Mutating an antibody Fv against an HNH domain-containing protein

The starting design is an antibody Fv that sits across strands and loops of its target, an HNH domain-containing protein from Aerococcaceae, possibly represented here by a single domain.

Target: MKYSNPYYRKIKNTYPLLVSCQHCKQAIALYQKGGRGNLIKLQVPRIIEAEFDLTNLANALLCPNCQQQLGSLADYRGNPTYFLLRGMTHSKRIR

Starting design: VH: EVQLVESGGGLVQPDGSLRLSCAVSGYSILDKDPWNWIRQTPGKGLEWVASVSPKGKTRYNPSVKGRITISRDGSKNTFYLQMNSLRAEDTAVYYCAKDEILSGGATFGVWGQGTLVTVSS VL: DIQLTQSPSSLSASVGDRVTITCRASKSIYFLYINRLNWYQQKPGRAPKLLIYAASNLLSGVPSRFSGSGSGTDFTLTISSLQPEDFATYYCQQRVGLPVTFGQGTKVEIK

Predicted complex (target, then binder):
């Protein structure tokens, strides 16, 4: 299910990263990643497209397919951000 | 190795009720993938009816919402379709199917053989 | 709802012919870098069987004469050299929107 992102902001010097559920392999979001480190903070304004509701941010990020919890909502530098649980997601750079 | 077997079809009167069962072997219905009912008629072809996730989240086609309930029993590795207030247009072969995630997207990867529901006129 | 329209509704062809079936979606079904279109084969008295996922990926065990192509709203299933066992009805199916929807089907018959 495609959801619009009211928080969306185009961020310079980023690359598209496809984020998927590690448990069931469902594609979750397309994300503007900056830097070379592992994705830990899924900042909502950086999400390009998502398979979960971005208009009403739930406190728990659940995989829309298997319902495993992937992260928790918190503030990060003034932005709504899903802090990802260790080992619950997989990321792949997209061209 | 994953097998799905539907049962509970048959002849039912209009405005009647019927419960279909899908017995699953070779995979736990509580594991990672949703379970579905899909029906088929000559007039409407294939129509997705309902799904239930391993954690119990249900989804319905709007065409059947309010009359049809999907449920599951993990101890029997079986999920169900309860159909109420049946109408002639509910006459169909009912399949159960397992979701399979391939290339990050969902498919109906494994199907049962189908069970016929006939709503008499 | 996302409607899928297949063309043709039926066709007759000879063994060895190239067969092309189209599926048109009422809205784009490209999402998260995936064309969310699947193709199924159904023989009489049997359940549908998945052939192609994500528009163009052939399921393991499906003969290589089957192929899928297309993007966005327009998709094609091709059988490069029709075999006797390919007589069936073929369905496209989208998995972007709810409800999940199927095309009306294309029946392939031998002349």
């Amino acid at each position: 299910m495609k959801y619009s992102n009211p928080y969306y902001r185009k961020i310079k010097n980023t690359y598209p990263l496809l984020v998927s559920c590690q448990h069931c392999k469902q594609a979750i979001a397309l994300y503007q990643k900056g830097g070379r480190g592992n994705l830990i903070k899924l900042q909502v304004p950086r999400i390009i497209e998502a398979e979960f509701d971005l208009t009403n941010l739930a406190n728990a990020l659940l995989c829309p397919n298997c319902q495993q919890q992937l992260g928790s909502l918190a503030d990060y530098r003034g932005n709504p951000t899903y802090f990802l649980l260790r080992g619950m997601t997989h990321s792949k750079r997209i061209r | 190795e994953v097998q799905l077997v539907e049962s509970g079809g048959g002849l039912v009167q209009p405005d009647g009720s019927l419960r279909l069962s899908c017995a699953v072997s070779g995979y736990s219905i509580l594991d990672k993938d949703p379970w579905n009912w899909i029906r088929q008629t000559p007039g409407k072809g294939l129509e997705w009816v309902a799904s239930v996730s391993p954690k119990g989240k249900t989804r319905y086609n709007p065409s059947v919402k309010g009359r049809i309930t999907i449920s599951r029993d993990g101890s029997k590795n079986t999920f169900y379709l309860q159909m109420n207030s049946l109408r002639a247009e509910d006459t169909a072969v009912y399949y159960c199917a397992k979701d399979e995630i391939l290339s990050g997207g969902a498919t109906f990867g494994v199907w049962g053989q189908g069970t016929l529901v006939t709503v008499s006129s | 709802d996302i409607q899928l329209t297949q063309s043709p509704s039926s066709l007759s062809a000879s063994v060895g012919d190239r067969v092309t079936i189209t599926c048109r979606a009422s809205k784009s079904i490209y999402f998260l870098y995936i064309n969310r279109l699947n193709w199924y084969q159904q023989k009489p008295g049997r359940a549908p069987k998945l052939l192609i996922y994500a528009a163009s990926n052939l399921l393991s065990g499906v003969p290589s004469r089957f192929s899928g192509s297309g993007s966005g709203t327009d998709f094609t299933l091709t059988i490069s050299s029709l075999q006797p066992e390919d007589f069936a009805t073929y369905y496209c199916q989208q998995r972007v929107g709810l409800p999940v929807t199927f095309g009306q089907g294309t029946k392939v018959e031998i002349k």

Numbering is sequential along each chain rather than following an antibody scheme. Binder residues are marked VH or VL, and all others belong to the target. VH meets the target loops at His23 to Ala27, Asn65 and Gln67. In VL, CDR-L1 lies against the strands bearing Leu30 and Glu49, while CDR-L3 reaches Met1. All structures and binding effects here are model predictions, and experiments might show something different.

If you try proline in place of VH Lys57, what outcome for binding do you anticipate?

Prediction: A large decline. In the parent sequence, meaning the best design so far, this CDR-H2 lysine rests against Gln67. The variant cannot be placed reliably on the target. Proline may distort the loop as well as remove that contact.

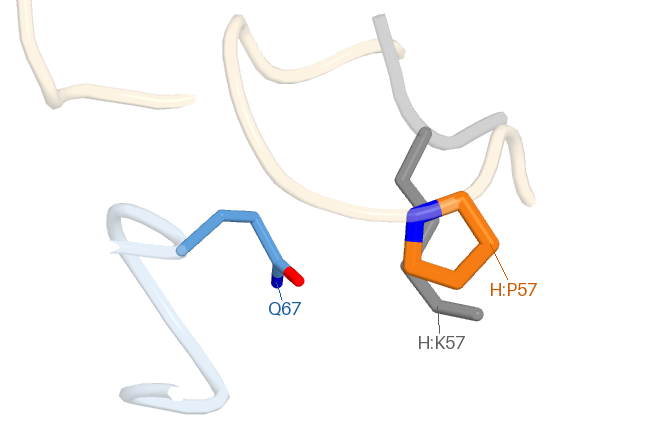
Proline in place of VH Lys57, overlaid on the parent pose near Gln67, with the old side chain gray, the new one orange and target residues blue. Dashes in these pictures mark polar contacts in a single prediction; the text follows the consensus of the predictions, so the two can differ.

Would you expect leucine, glutamate and leucine in place of VL Phe31, Tyr33 and Val96, respectively, to destabilise the complex?

Prediction: Yes, it is likely to be greatly destabilised. The original residues touch the target's N-terminus, Glu49 to Glu51, Leu30 and Ile94. No dependable pose emerges. Glutamate may suit the nonpolar Leu30 and Ile94 poorly, but no single mutation can be blamed.

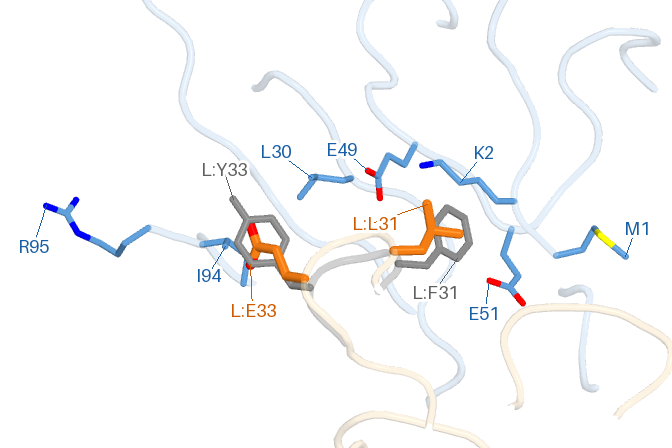
Leucine and glutamate in place of VL Phe31 and Tyr33, overlaid on the parent pose near Leu30, Glu51 and Ile94.

Should you worry that leucine in place of VH Gly104 might wreck binding?

Prediction: Yes, binding is predicted to worsen sharply. This CDR-H3 glycine hydrogen-bonds through its backbone to Gln26 and Ala27. The variant's placement is uncertain, but a side chain plausibly hinders that close approach.

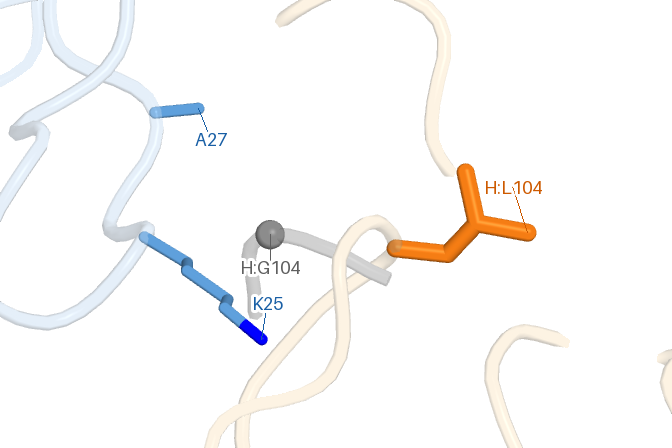
Leucine in place of VH Gly104, with Lys25 and Ala27.

What would phenylalanine in place of VH Lys32, serine in place of VH Lys55 and histidine in place of VL Phe31 do to binding strength?

Prediction: Probably weaken it greatly. The lysines lie against His23, Cys24 and Gln67, and VL Phe31 spans the N-terminus and Glu49 to Glu51. With three loops altered and no trustworthy pose, the cause is unresolved.

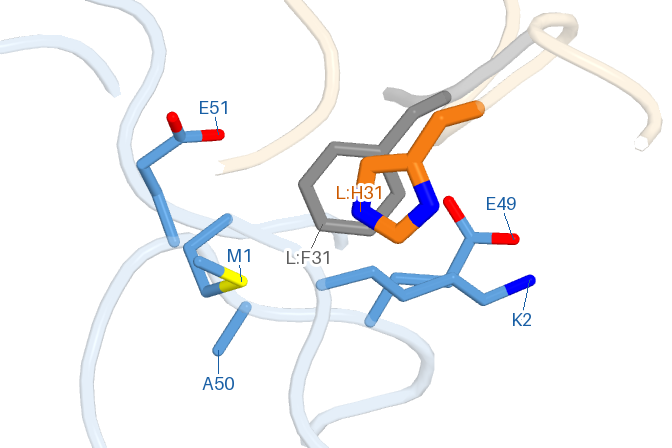
Histidine in place of VL Phe31, overlaid on the parent pose near Met1, Lys2 and Glu49 to Glu51.

What outcome do you anticipate from arginine in place of VL Tyr33?

Prediction: An improvement. Both side chains pack against Leu30 and Ile94, so the contacts do not explain the gain. Arginine's long stem may preserve the packing while its charged tip stays exposed. This variant becomes the parent sequence.

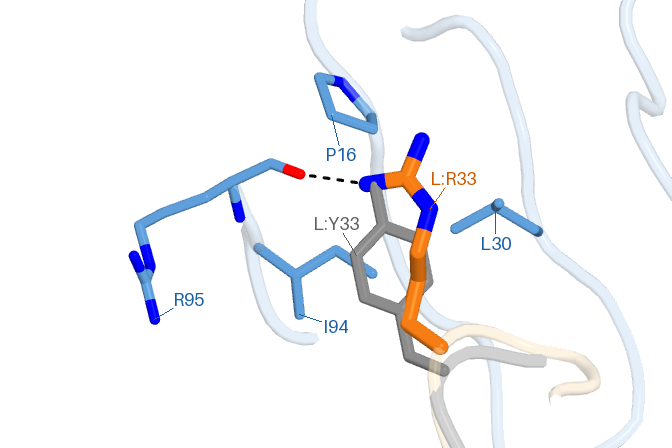
Arginine in place of VL Tyr33, with Leu30, Ile94 and Arg95.

Would asparagine in place of VH Asp99, with tyrosine in place of VL Arg33, destabilise the complex?

Prediction: No, stability likely stays about the same. Either residue at VH position 99 only grazes Asn65, and tyrosine keeps the Leu30 and Ile94 contacts. Elsewhere, VH Asp33 gains a hydrogen bond to Asn65 and VH Lys55 reaches Gln68, perhaps offsetting the loss of arginine. Neither mutation is kept.

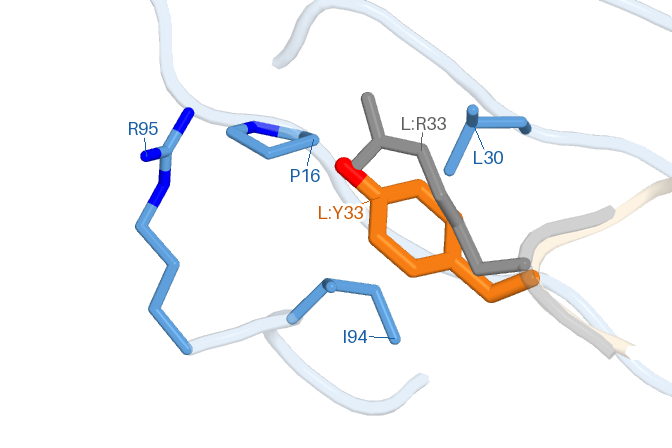
Tyrosine in place of VL Arg33, with Leu30, Ile94 and Arg95.

Is there reason to fear for binding with serine in place of VL Phe31 and tyrosine in place of VL Val96?

Prediction: No, binding is expected to improve. Serine trades broad aromatic packing for a hydrogen bond to Glu51. Where valine now only brushes Met1 and Lys2, tyrosine packs against both and hydrogen-bonds with their backbone. VL Leu32 gains Leu18, Ala50 and Glu51 but leaves Leu30. The new ring may take over the old one's role at the N-terminus, though the credit cannot be divided. Both mutations are carried forward.

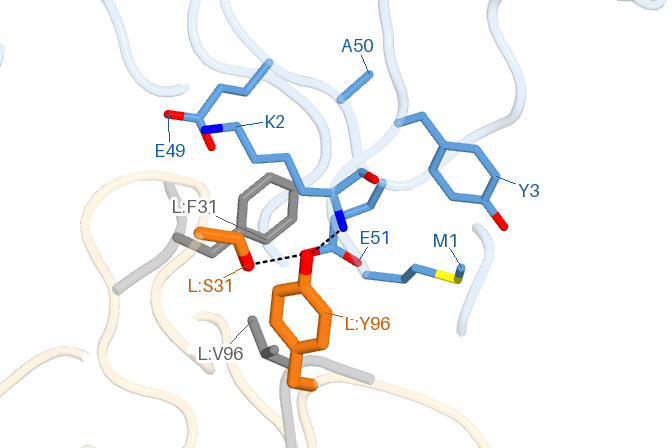
Serine and tyrosine in place of VL Phe31 and Val96, with Met1, Lys2 and Glu51.

What, if anything, would tyrosine in place of VH Gly104 do to binding strength?

Prediction: Probably weaken it. The ring adds packing against Leu18, Ser20 and Ala27, and the Ala27 backbone bond survives, but the Gln26 bond goes. VL Leu32 and VL Tyr96 also lose contacts, suggesting that the bulk shifts the wider interface. Glycine stays.

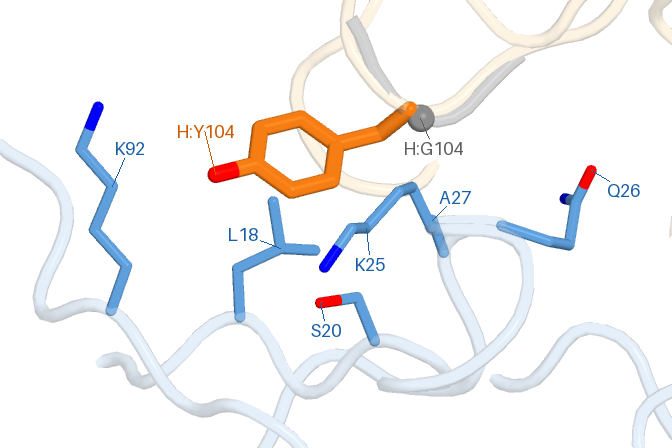
Tyrosine in place of VH Gly104, with Leu18, Ser20, Gln26 and Ala27.

If you try asparagine in place of VH Asp33, threonine in place of VH Gly105 and lysine in place of VL Arg36, what do you anticipate?

Prediction: An improvement. Asparagine in CDR-H1 hydrogen-bonds to Asn65, which aspartate hardly reaches, perhaps because an amide can both donate and accept. Lysine preserves the salt bridge to Glu51, and threonine, like glycine, makes no lasting contact. VH Arg59 gains a bond to the Pro64 backbone and VL Leu32 regains Leu30, while some packing on Leu18, Cys24 and Asn65 is lost. All three mutations join the parent sequence, their separate contributions unknown.

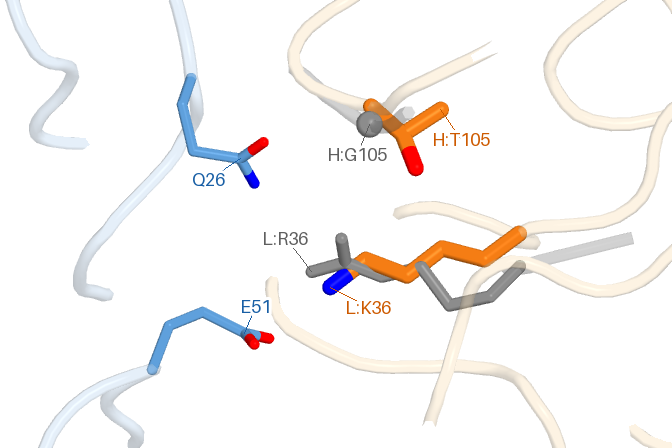
Lysine in place of VL Arg36 and threonine in place of VH Gly105, with Gln26 and Glu51.

Would you expect glycine in place of VH Asp31 to destabilise the complex?

Prediction: No, stability is likely much the same. Both residues merely skim His23, so this position seems peripheral, although VH Lys32 picks up Cys24 and VL Leu32 picks up Leu18. The parent sequence stands.

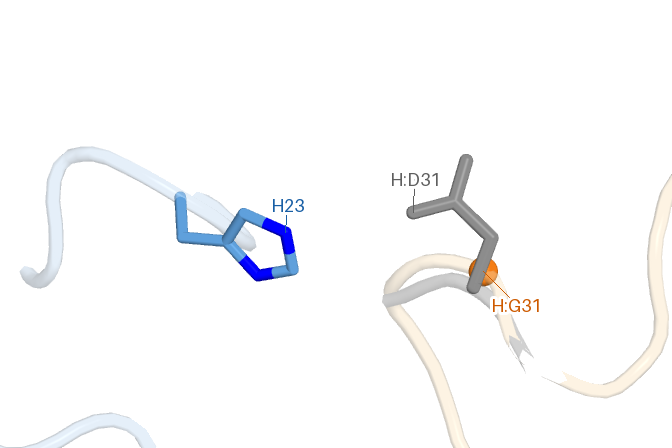
Glycine in place of VH Asp31, with His23.

Should you worry about tyrosines in place of VL Arg33 and Lys36, together with serine in place of VL Tyr96?

Prediction: Yes, binding is predicted to be far worse. The hydrogen bond that VL Arg33 now makes to the Arg95 backbone disappears, and the Glu51 salt bridge becomes a hydrogen bond. Serine keeps the Met1 backbone bond but loses the packing on Met1 and Lys2. New CDR-L1 contacts with Lys2 apparently cannot repay these combined losses, and the variant is dropped.

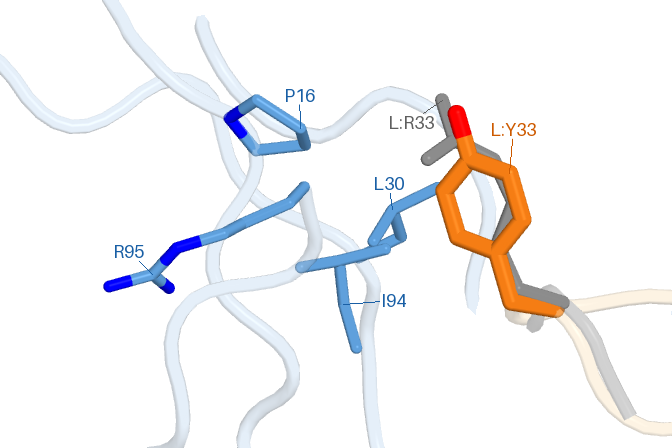
Tyrosine in place of VL Arg33, with Pro16, Leu30, Ile94 and Arg95.

What would you expect threonine in place of VH Ile101 to do to binding strength?

Prediction: Probably nothing much. Threonine keeps this CDR-H3 position against Lys25 and adds a hydrogen bond to the Cys24 backbone, with further contacts appearing at His23 and Cys66. The cost of stripping water from polar groups may cancel the gain. Isoleucine stays.

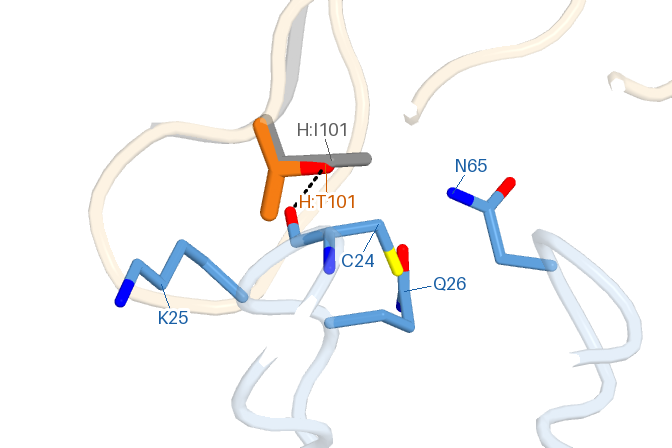
Threonine in place of VH Ile101, with Cys24, Lys25 and Asn65.

If you put tyrosine in place of VL Leu32, what outcome do you anticipate?

Prediction: A large decline. Leucine nestles against Ala27 to Leu30, Glu49 and Glu51, with its backbone bonded to Glu49. The variant finds no convincing pose, suggesting that this site cannot accommodate a larger, rigid ring. Leucine is retained.

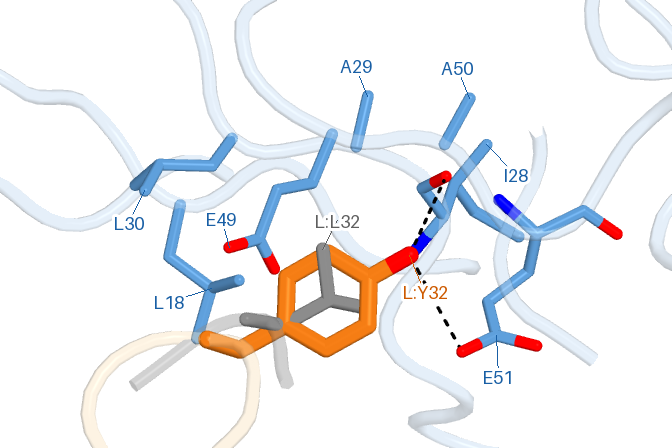
Tyrosine in place of VL Leu32, with Ile28 to Leu30 and Glu49 to Glu51.

Would tyrosine in place of VH Asn33 and glutamate in place of VH Gly104 destabilise the complex?

Prediction: Yes, it is likely destabilised. Tyrosine exchanges the Asn65 hydrogen bond for packing against Cys24. Glutamate reaches Leu18, keeps the Ala27 bond and forms a salt bridge with Lys92, but loses the Gln26 bond. Either loss could matter, and neither mutation is kept.

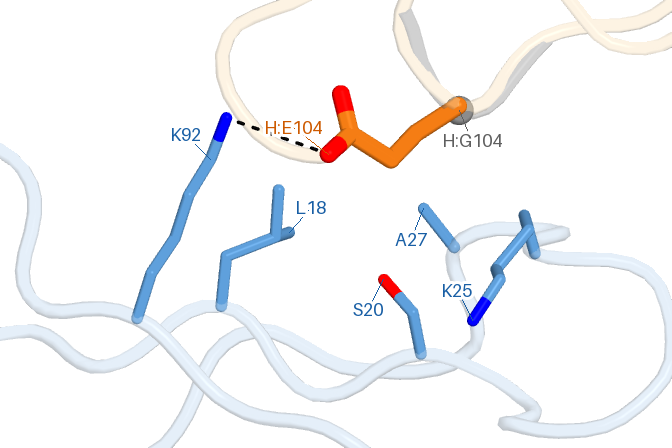
Glutamate in place of VH Gly104, with Leu18, Ala27 and Lys92.

Are tyrosine in place of VH Lys32 and isoleucine in place of VH Gly104 a cause for concern?

Prediction: Yes, modelled binding worsens greatly. Tyrosine keeps His23 and adds Cys24. Isoleucine touches Leu18 and Ala27 but forfeits both of glycine's backbone bonds, possibly because it branches so near the main chain. Its effect is not isolated, and the parent sequence stands.

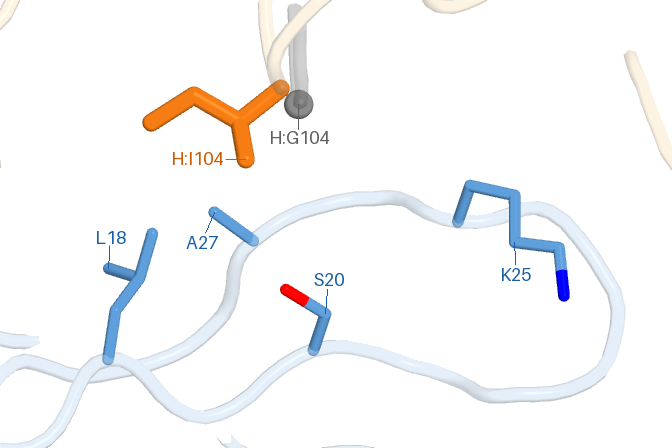
Isoleucine in place of VH Gly104, with Leu18, Ser20 and Ala27.

How would tyrosines in place of VH Gly104 and VL Arg33, plus glutamine in place of VL Tyr96, affect binding strength?

Prediction: They probably weaken it. The tyrosines add packing but lose the hydrogen bonds to Gln26 and Arg95, and glutamine scarcely meets Met1 and Lys2. VL Ser31 also releases Glu51. Extra packing again seems a poor substitute for these bonds, and the variant is set aside.

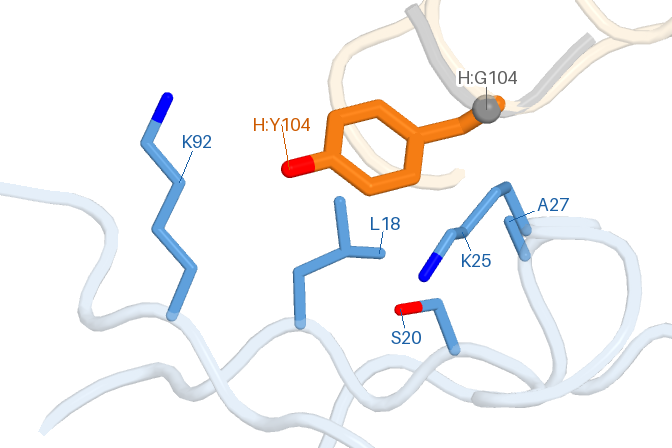
Tyrosine in place of VH Gly104, with Leu18, Ser20, Ala27 and Lys92.

The best design overall carries VH Asn33 and Thr105 with VL Ser31, Arg33, Lys36 and Tyr96. Its interface is confidently modelled, and it is predicted to bind far better than the start.

Final design: VH: EVQLVESGGGLVQPDGSLRLSCAVSGYSILDKNPWNWIRQTPGKGLEWVASVSPKGKTRYNPSVKGRITISRDGSKNTFYLQMNSLRAEDTAVYYCAKDEILSGTATFGVWGQGTLVTVSS VL: DIQLTQSPSSLSASVGDRVTITCRASKSIYSLRINKLNWYQQKPGRAPKLLIYAASNLLSGVPSRFSGSGSGTDFTLTISSLQPEDFATYYCQQRYGLPVTFGQGTKVEIK

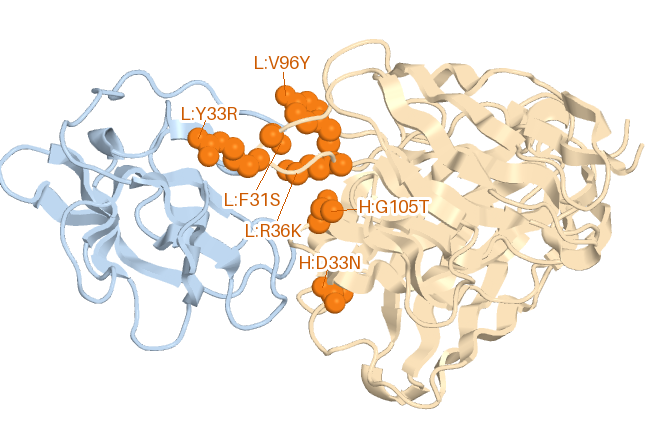
The final complex, with the target pale blue, the binder pale orange and side chains that differ from the start as orange spheres.

For this target, the predictions favor leucine at VL position 32 against the strands, and arginine at VL position 33 lying along Leu30 and Ile94 to reach the Arg95 backbone. Glu51 pairs with a small hydrogen-bonding residue at VL position 31 and a positive charge at VL position 36, while tyrosine at VL position 96 covers the N-terminus. An amide at VH position 33 meets Asn65. These last four preferences rest on combined mutations.

The predictions also favor glycine at VH position 104, bonded through its backbone to Gln26 and Ala27, since every variant replacing it fares worse. They argue against proline at VH position 57, a bulky ring at VL position 32, and added packing that comes at the expense of the CDR-H3 backbone bonds.